Researcher: What surface does this nanobody cover on its target, a DUF6894 domain-containing protein from Sphingomonas?

Target: MRACPLVFRIQMPLYHFRIHDGMHEIAPTTEDLAGIEVARERAMGLLADLLRWSPASIWAGNDVRVEVSDGDKLVLFELFAFASVSSAGAAAGAGD

Starting nanobody: EVQLVESGGGLVQAGGSLRLSCVASGIIIENDIMAWYRQPPGNERDWVATIFGGSLVYADSVKGRFTVSRDNAKNTLYLQMNSLEPEDTATYYCWDSNNDIWGQGTLVTVSS

A model of the two together, with the target as the first chain:
């Protein structure tokens, strides 16, 4: 009896990324990655780019987010970044 | 006035290629979070790809076939579409997340 060829296919874990810039979901994507450590590294890189290139979102009181789920859509982790501004900081940034 | 204008759509046979352009005016798109979306006939608008900083992310249905790039000197976002399939038939839209503006779209028709 021959085994079904499907059971011999090598599969990498799937990870679902939901990426938000504080206002919009900007990249709902799925990636085949070697494991959760790679998924964490990928998520950190995406968050770093969001922080650098989200022009006023973080300073307007929004956060930026990268949510990662496994292939069964179970949320594994979520990264957030936000700014906390003091009263003194708010006064210093105020303009006409 | 701020505008995004797509061009480069047209009729192409399956297996063919097209390059779409999205020219921005009234804003500088150089580091903006920008995306391509498409709306197949009779369907909702679907996400295709996003560029932000050094990050490029693609929908599963286009990975390996489509490439996003940006030419800052021309203030233009591109979508290179290779190995086109009839299922890629749609109106393609450029979106700038930072300004929340859309282009008017360019139609791509892929014939079998």
């Amino acid at each position: 009896m021959r085994a079904c060829p499907l059971v011999f296919r090598i599969q990498m874990p799937l990870y679902h990324f939901r990426i938000h810039d504080g206002m919009h979901e900007i990249a709902p994507t799925t990636e085949d990655l070697a494991g959760i450590e790679v998924a964490r590294e990928r998520a950190m890189g995406l968050l770093a780019d969001l922080l650098r290139w989200s022009p006023a979102s973080i300073w307007a009181g929004n956060d930026v987010r990268v949510e990662v789920s496994d292939g069964d859509k179970l949320v594994l982790f979520e990264l957030f970044a936000f700014a906390s501004v003091s009263s003194a900081g708010a006064a210093a940034g105020a303009g006409d | 006035e701020v505008q995004l204008v797509e061009s480069g759509g047209g009729l192409v046979q399956a297996g063919g290629s097209l390059r779409l352009s999205c020219v921005a005016s009234g804003i500088i798109i150089e580091n903006d979070i920008m995306a391509w979306y498409r709306q197949p006939p009779g369907n909702e608008r679907d996400w295709v790809a996003t560029i932000f900083g050094g990050s490029l992310v693609y929908a599963d249905s286009v990975k390996g076939r489509f490439t996003v790039s940006r030419d800052n000197a021309k203030n233009t976002l591109y979508l290179q579409m290779n190995s086109l399939e009839p299922e890629d038939t749609a109106t393609y839209y450029c979106w700038d997340s930072n300004n929340d503006i859309w282009g008017q779209g360019t139609l791509v028709t892929v014939s079998s």

Modeller: It covers a loop bearing Asp21, His24 and Ile26, a strand around Thr29, and a helix bearing Asp49 and Trp53. All structures and binding effects here are computed, not observed. Numbering is sequential along each chain, not an antibody scheme. Changes are the binder's; three-letter names are the target's unless marked.

Researcher: What comes of asparagine 31 to valine, glycine 53 to alanine and serine 97 to threonine?

Modeller: The asparagine rests on Trp53, the glycine grazes it, and the serine hydrogen-bonds to Asp21 and His24. The variant is predicted to weaken binding greatly. No reliable pose emerges; added bulk may crowd these sites.

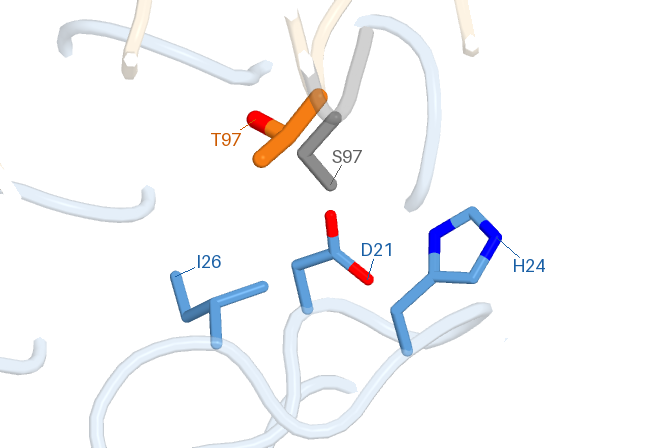
Serine 97 to threonine near Asp21 and His24, with the old side chain gray, the new orange and target residues blue. Throughout, dashed lines are the polar contacts of just the one model drawn; the description keeps to bonds found in a majority of the models.

Researcher: And glycine 54 to tyrosine, serine 55 to phenylalanine and aspartate 100 to glutamate?

Modeller: The glycine brushes Asp49 and Trp53, the serine hydrogen-bonds to Asp49, and the aspartate touches His24. Binding is predicted to weaken sharply, with placement uncertain. Phenylalanine lacks serine's hydroxyl, a possible cause.

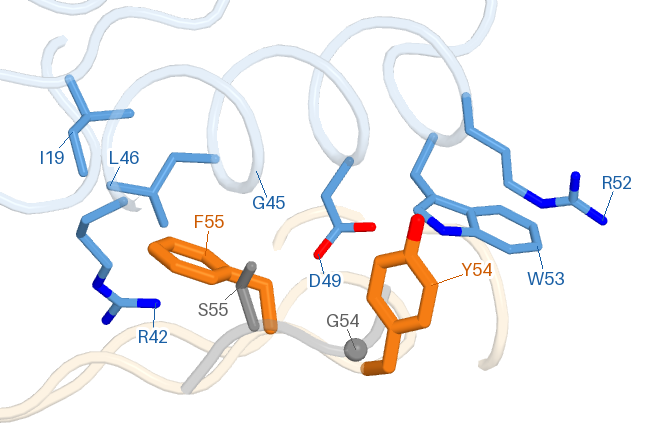
Changes at 54 and 55 near Asp49 and Trp53, overlaid on the earlier pose.

Researcher: Threonine 50 to isoleucine, phenylalanine 52 to tyrosine and serine 97 to aspartate?

Modeller: The threonine hydrogen-bonds to Ile26's backbone, the serine to Asp21 and His24. The phenylalanine nestles among Ile19, Ile26, Leu46, Asp49 and Leu50. These changes are predicted to weaken binding severely. The pose is unresolved, but a hydroxyl may suit that largely greasy patch poorly.

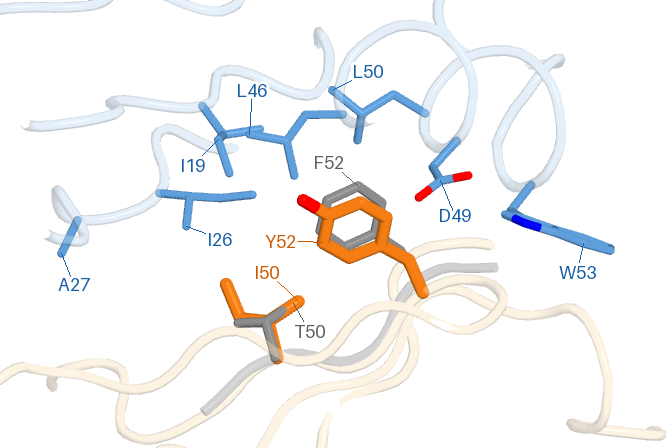
Changes at 50 and 52 near Ile26, Leu46 and Leu50.

Researcher: Glycine 54 to arginine, serine 55 to arginine and leucine 56 to isoleucine?

Modeller: The glycine and serine adjoin Asp49; the leucine skims Arg42. This is predicted to weaken binding greatly, leaving no dependable pose. Opposite charge near Asp49 apparently isn't enough.

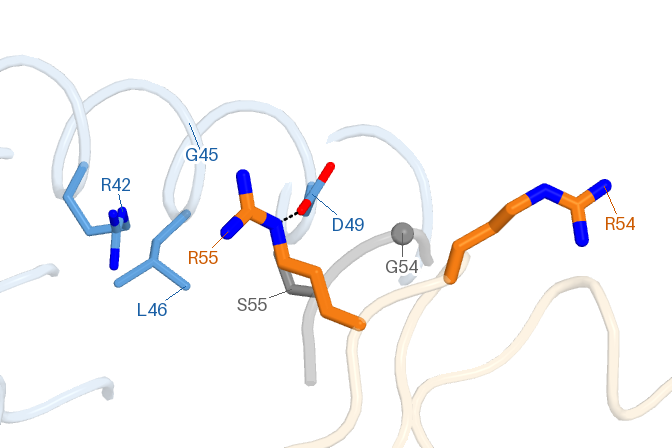
Changes at 54 and 55 near Arg42 and Asp49.

Researcher: What about glycine 53 to glutamate, tryptophan 95 to aspartate and aspartate 100 to serine?

Modeller: The glycine grazes Trp53, the tryptophan covers His24 and Ile26, and the aspartate meets His24. Binding is predicted to weaken drastically. No pose is convincing; burying charge against Ile26 could be costly.

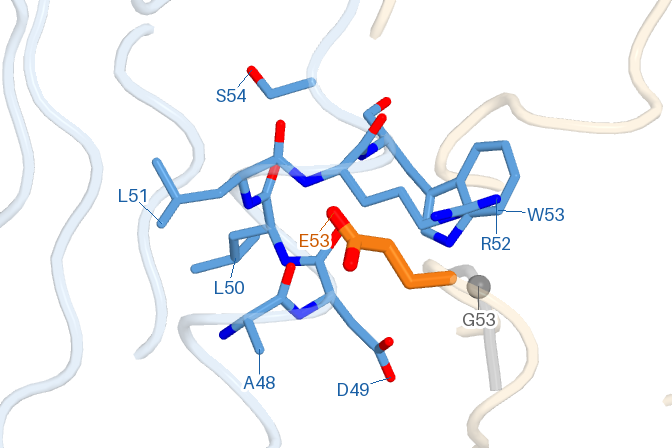
Glycine 53 to glutamate near Asp49 and Trp53, overlaid on the earlier pose.

Researcher: Glycine 54 to aspartate, valine 57 to alanine and asparagine 98 to alanine?

Modeller: The valine lies against Ala27 and Thr29; the others brush Trp53, the glycine also Asp49. The variant is predicted to weaken binding. Alanine 57 scarcely reaches Ala27, and binder Ser55 loses its backbone bond to Asp49, suggesting a looser fit.

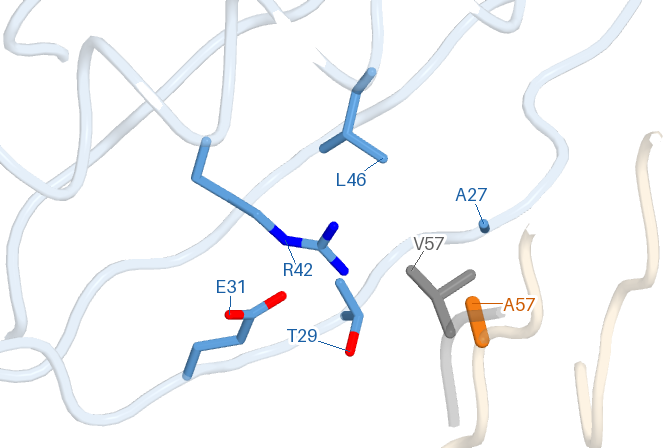
Valine 57 to alanine near Ala27 and Thr29.

Researcher: Asparagine 31 to alanine, threonine 50 to alanine and glycine 53 to arginine?

Modeller: The asparagine and glycine border Trp53; the threonine bonds to Ile26's backbone. Together they are predicted to weaken binding markedly. With placement unclear, lost contacts and arginine's bulk are both suspects.

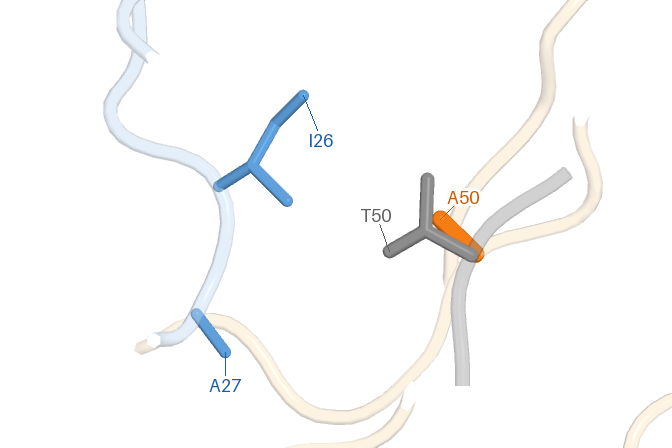
Threonine 50 to alanine near Ile26 and Ala27.

Researcher: Isoleucine 33 to lysine, leucine 56 to arginine and aspartate 100 to proline?

Modeller: The isoleucine touches Asp21 and Ile26, the leucine skims Arg42, and the aspartate meets His24. Binding is predicted to weaken greatly, without a trustworthy pose. Lysine may sacrifice nonpolar packing, and arginine may repel Arg42.

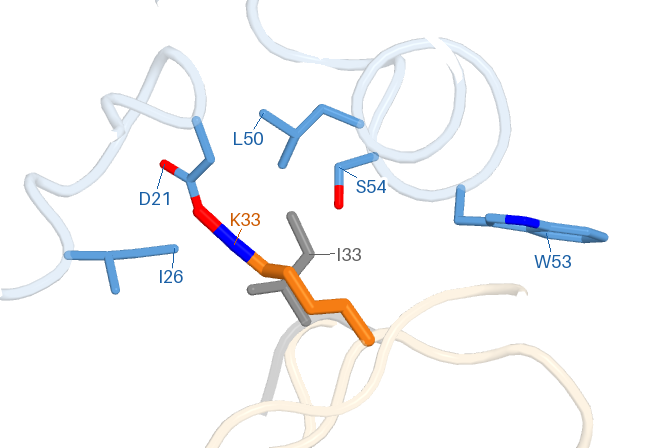
Isoleucine 33 to lysine near Asp21 and Ile26.

Researcher: How do phenylalanine 52 to isoleucine, glycine 53 to alanine and serine 55 to arginine fare?

Modeller: The originals contact the greasy patch, Trp53 and Asp49, respectively. The set is predicted to weaken binding severely. No pose is reliable; isoleucine perhaps cannot fill the ring's space.

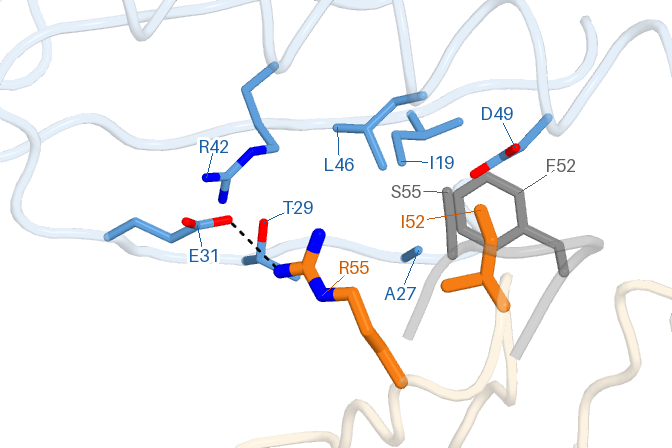
Changes at 52 and 55 near Leu46 and Asp49.

Researcher: Isoleucine 28 to threonine, aspartate 32 to methionine and serine 97 to glutamate?

Modeller: Only the serine has steady partners, Asp21 and His24. This variant is predicted to strengthen binding and replaces the start as the running best. Glutamate bonds to His24 but sits near the like-charged Asp21; the other two still lack steady contacts. Binder Leu56 and Asp60 gain hydrogen bonds to Arg42 and Thr30, while some Ile26 contacts vanish. The binder may settle differently, though no single change can be credited.

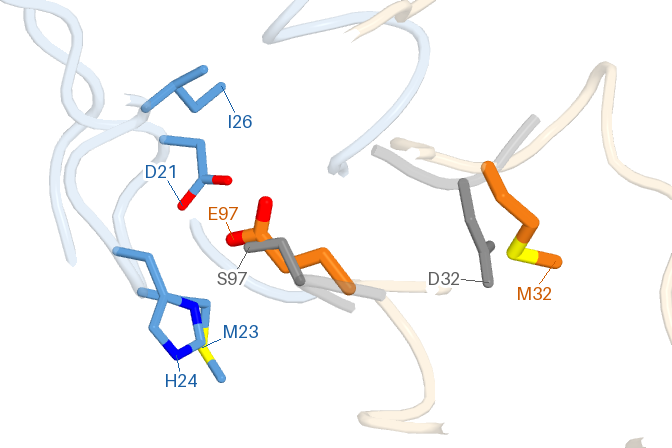
Changes at 32 and 97, shown with Asp21 and His24.

Researcher: From there, glycine 54 to aspartate, tyrosine 58 to threonine and glutamate 97 to tryptophan?

Modeller: The glycine now bonds through its backbone to Asp49, the tyrosine likewise to Thr29, and the glutamate holds His24. These are predicted to weaken binding. Threonine keeps the Thr29 bond and tryptophan contacts Asp21, His24, Ile26 and Leu50, but aspartate loses the Asp49 bond, possibly through repulsion.

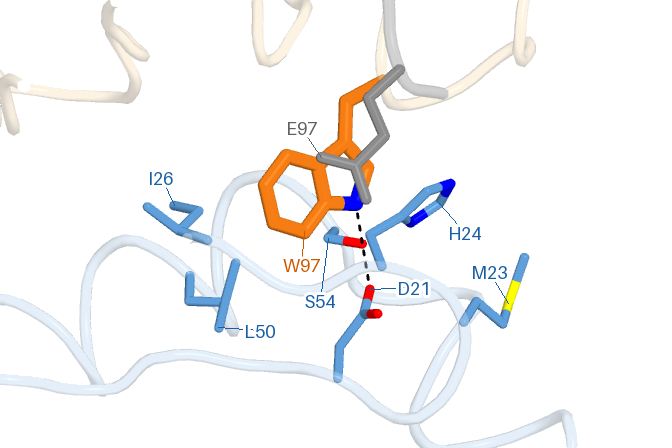
Glutamate 97 to tryptophan near Asp21, His24 and Leu50.

Researcher: Threonine 50 to glutamate, tryptophan 95 to leucine and glutamate 97 to serine?

Modeller: The threonine touches Ile26, the other two His24. The combination is predicted to strengthen binding and becomes the running best. Leucine keeps the His24 contact, serine again bonds to Asp21 and His24, and binder Asp100 gains a His24 bond. Glutamate 50 lies against Ile26 and Asp21 despite the like charge. Better fit around this loop may outweigh repulsion.

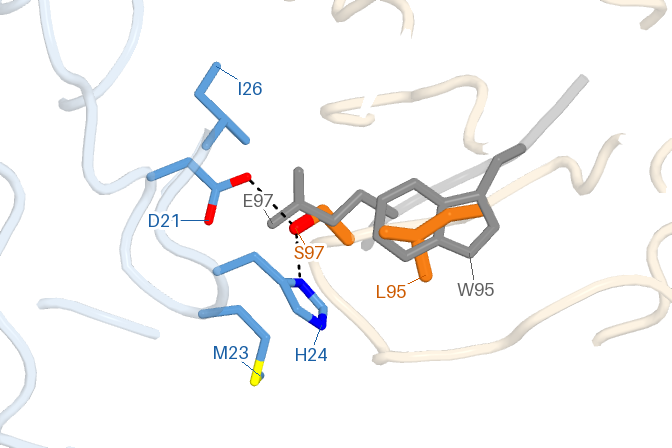
Changes at 95 and 97 near Asp21 and His24.

Researcher: On that design, isoleucine 33 to arginine, glutamate 50 to threonine and leucine 95 to tryptophan?

Modeller: The isoleucine touches Asp21 and Trp53, the glutamate Asp21 and Ile26, and the leucine His24. Binding is predicted to weaken sharply. Arginine forms a salt bridge with Asp21, tryptophan still meets His24, and threonine hardly reaches Ile26. Binder Ser97 loses its Asp21 bond and binder Phe52 leaves Trp53, so the bridge may displace better contacts.

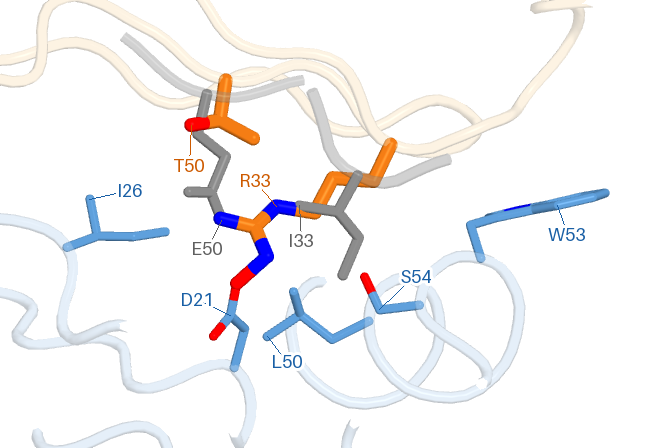
Changes at 33 and 50 near Asp21, Ile26 and Trp53.

Researcher: Glutamate 30 to methionine, valine 57 to alanine and aspartate 100 to phenylalanine?

Modeller: The glutamate's backbone bonds to Trp53, the valine meets Ile19 and Thr29, and the aspartate touches Met23 and bonds to His24. This is predicted to weaken binding greatly. The pose is uncertain, but phenylalanine cannot supply that His24 bond.

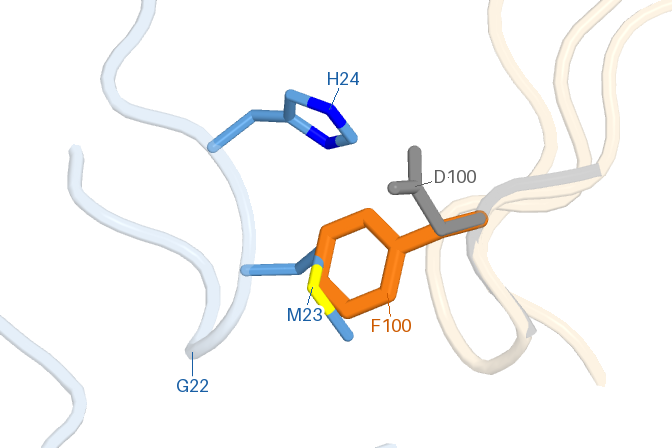
Aspartate 100 to phenylalanine near Met23 and His24, overlaid on the earlier pose.

Researcher: Phenylalanine 52 to tyrosine, glycine 53 to lysine and serine 55 to leucine?

Modeller: All face the helix: the ring against Leu46, Asp49, Leu50 and Trp53, the glycine by Trp53, the serine bonded to Asp49. They are predicted to weaken binding drastically, with no credible pose. Larger residues may not fit here.

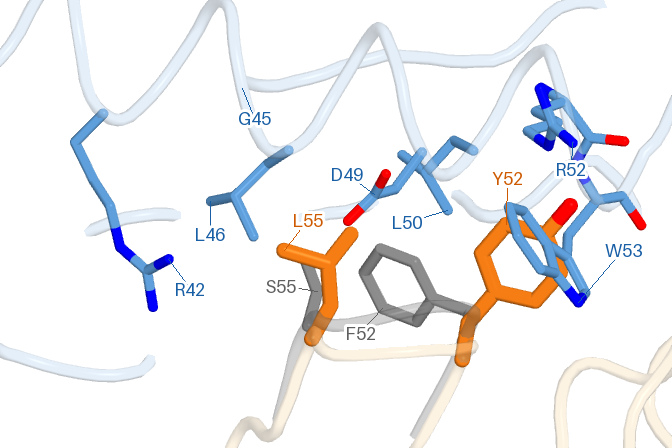
Changes at 52 and 55 near Asp49 and Leu50, overlaid on the earlier pose.

Researcher: Methionine 32 to glutamine, glycine 53 to arginine and tyrosine 58 to arginine?

Modeller: The first two graze Trp53; the tyrosine's backbone bonds to Thr29. Binding is predicted to weaken severely. Placement is unresolved, and position 53 may lack room for a side chain.

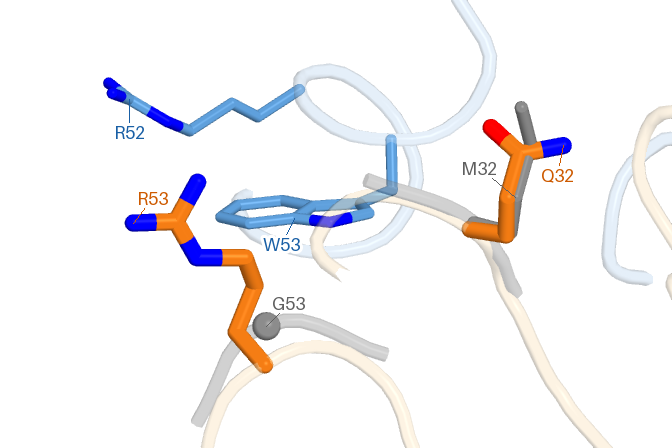
Changes at 32 and 53 near Arg52 and Trp53, overlaid on the earlier pose.

Researcher: Isoleucine 33 to phenylalanine, phenylalanine 52 to isoleucine and glycine 53 to phenylalanine?

Modeller: All three border Trp53. The variant is predicted to weaken binding greatly and lacks a dependable pose. Shape seems to matter beyond greasiness.

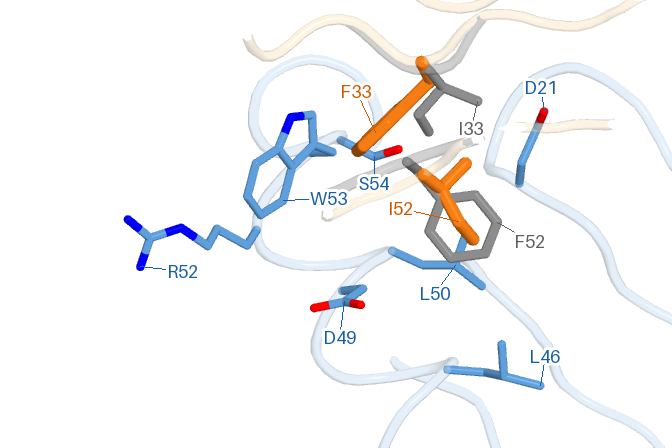
Changes at 33 and 52 near Leu50 and Trp53, overlaid on the earlier pose.

Researcher: Asparagine 31 to phenylalanine, leucine 56 to proline and tyrosine 58 to alanine?

Modeller: The asparagine brushes Trp53, the leucine skims Arg42, and the tyrosine's backbone holds Thr29. These are predicted to weaken binding sharply. No pose is convincing; proline might distort the binder's backbone.

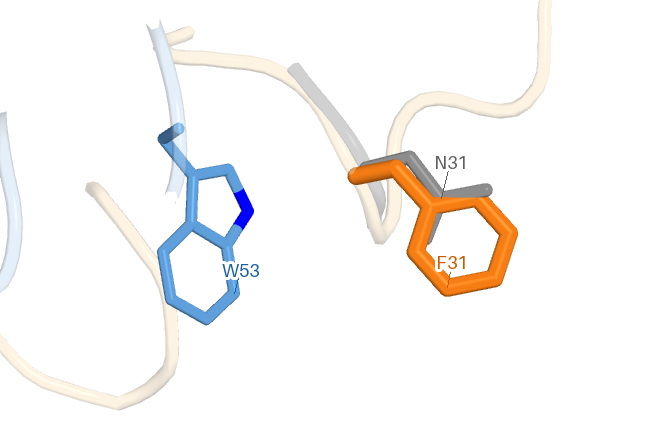
Asparagine 31 to phenylalanine near Trp53, overlaid on the earlier pose.

Researcher: Isoleucine 33 to valine, glycine 53 to proline and tyrosine 58 to valine?

Modeller: The isoleucine spans Asp21 and Trp53, the glycine grazes Trp53, and the tyrosine bonds to Thr29. Binding is predicted to weaken greatly. Valine 33 and proline rest on Trp53 and the Thr29 bond survives, but binder Phe52 loses Leu46 and Trp53, perhaps nudged aside.

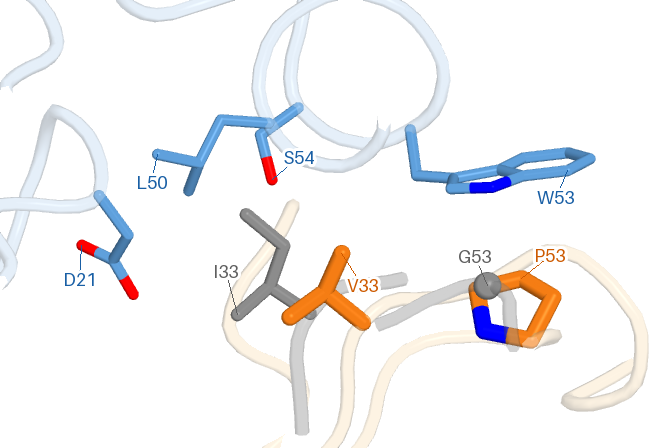
Changes at 33 and 53 near Asp21 and Trp53.

Researcher: Which design is best overall?

Modeller: The one carrying binder Thr28, Met32, Glu50 and Leu95, with Ser97 restored. It is predicted to bind far more strongly than the start, with a confidently modelled interface.

Final nanobody: EVQLVESGGGLVQAGGSLRLSCVASGITIENMIMAWYRQPPGNERDWVAEIFGGSLVYADSVKGRFTVSRDNAKNTLYLQMNSLEPEDTATYYCLDSNNDIWGQGTLVTVSS

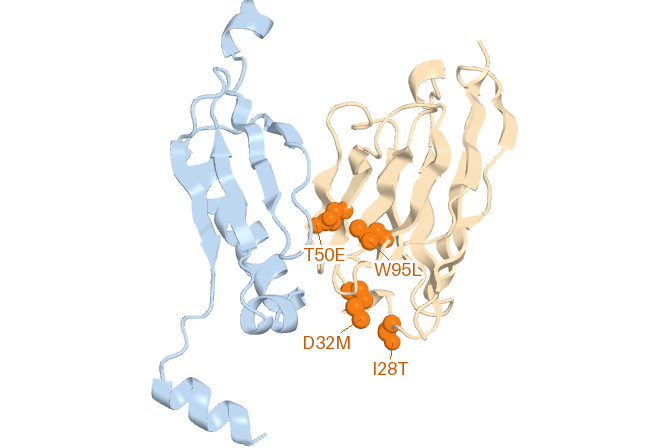
The final complex, target pale blue and binder pale orange, with side chains differing from the start as orange spheres.

Researcher: What does this target want from a binder?

Modeller: Changes come in groups, so individual preferences are inferences. Against the helix, the predictions favor binder Phe52 on Leu46, Leu50 and Trp53, a tiny binder Gly53, and binder Ser55 bonding to Asp49. At the loop, they favor binder Ile33 between Asp21 and Trp53, binder Glu50 on Ile26, and binder Leu95, Ser97 and Asp100 around His24, the last two supplying hydrogen bonds. Along the strand, binder Val57 provides nonpolar packing, while binder Tyr58, Asp60 and Lys63 hydrogen-bond to Thr29 or Thr30. The predictions disfavor replacing binder Phe52, enlarging binder positions 53 to 55, and adding positive charge merely because Asp21 or Asp49 is nearby.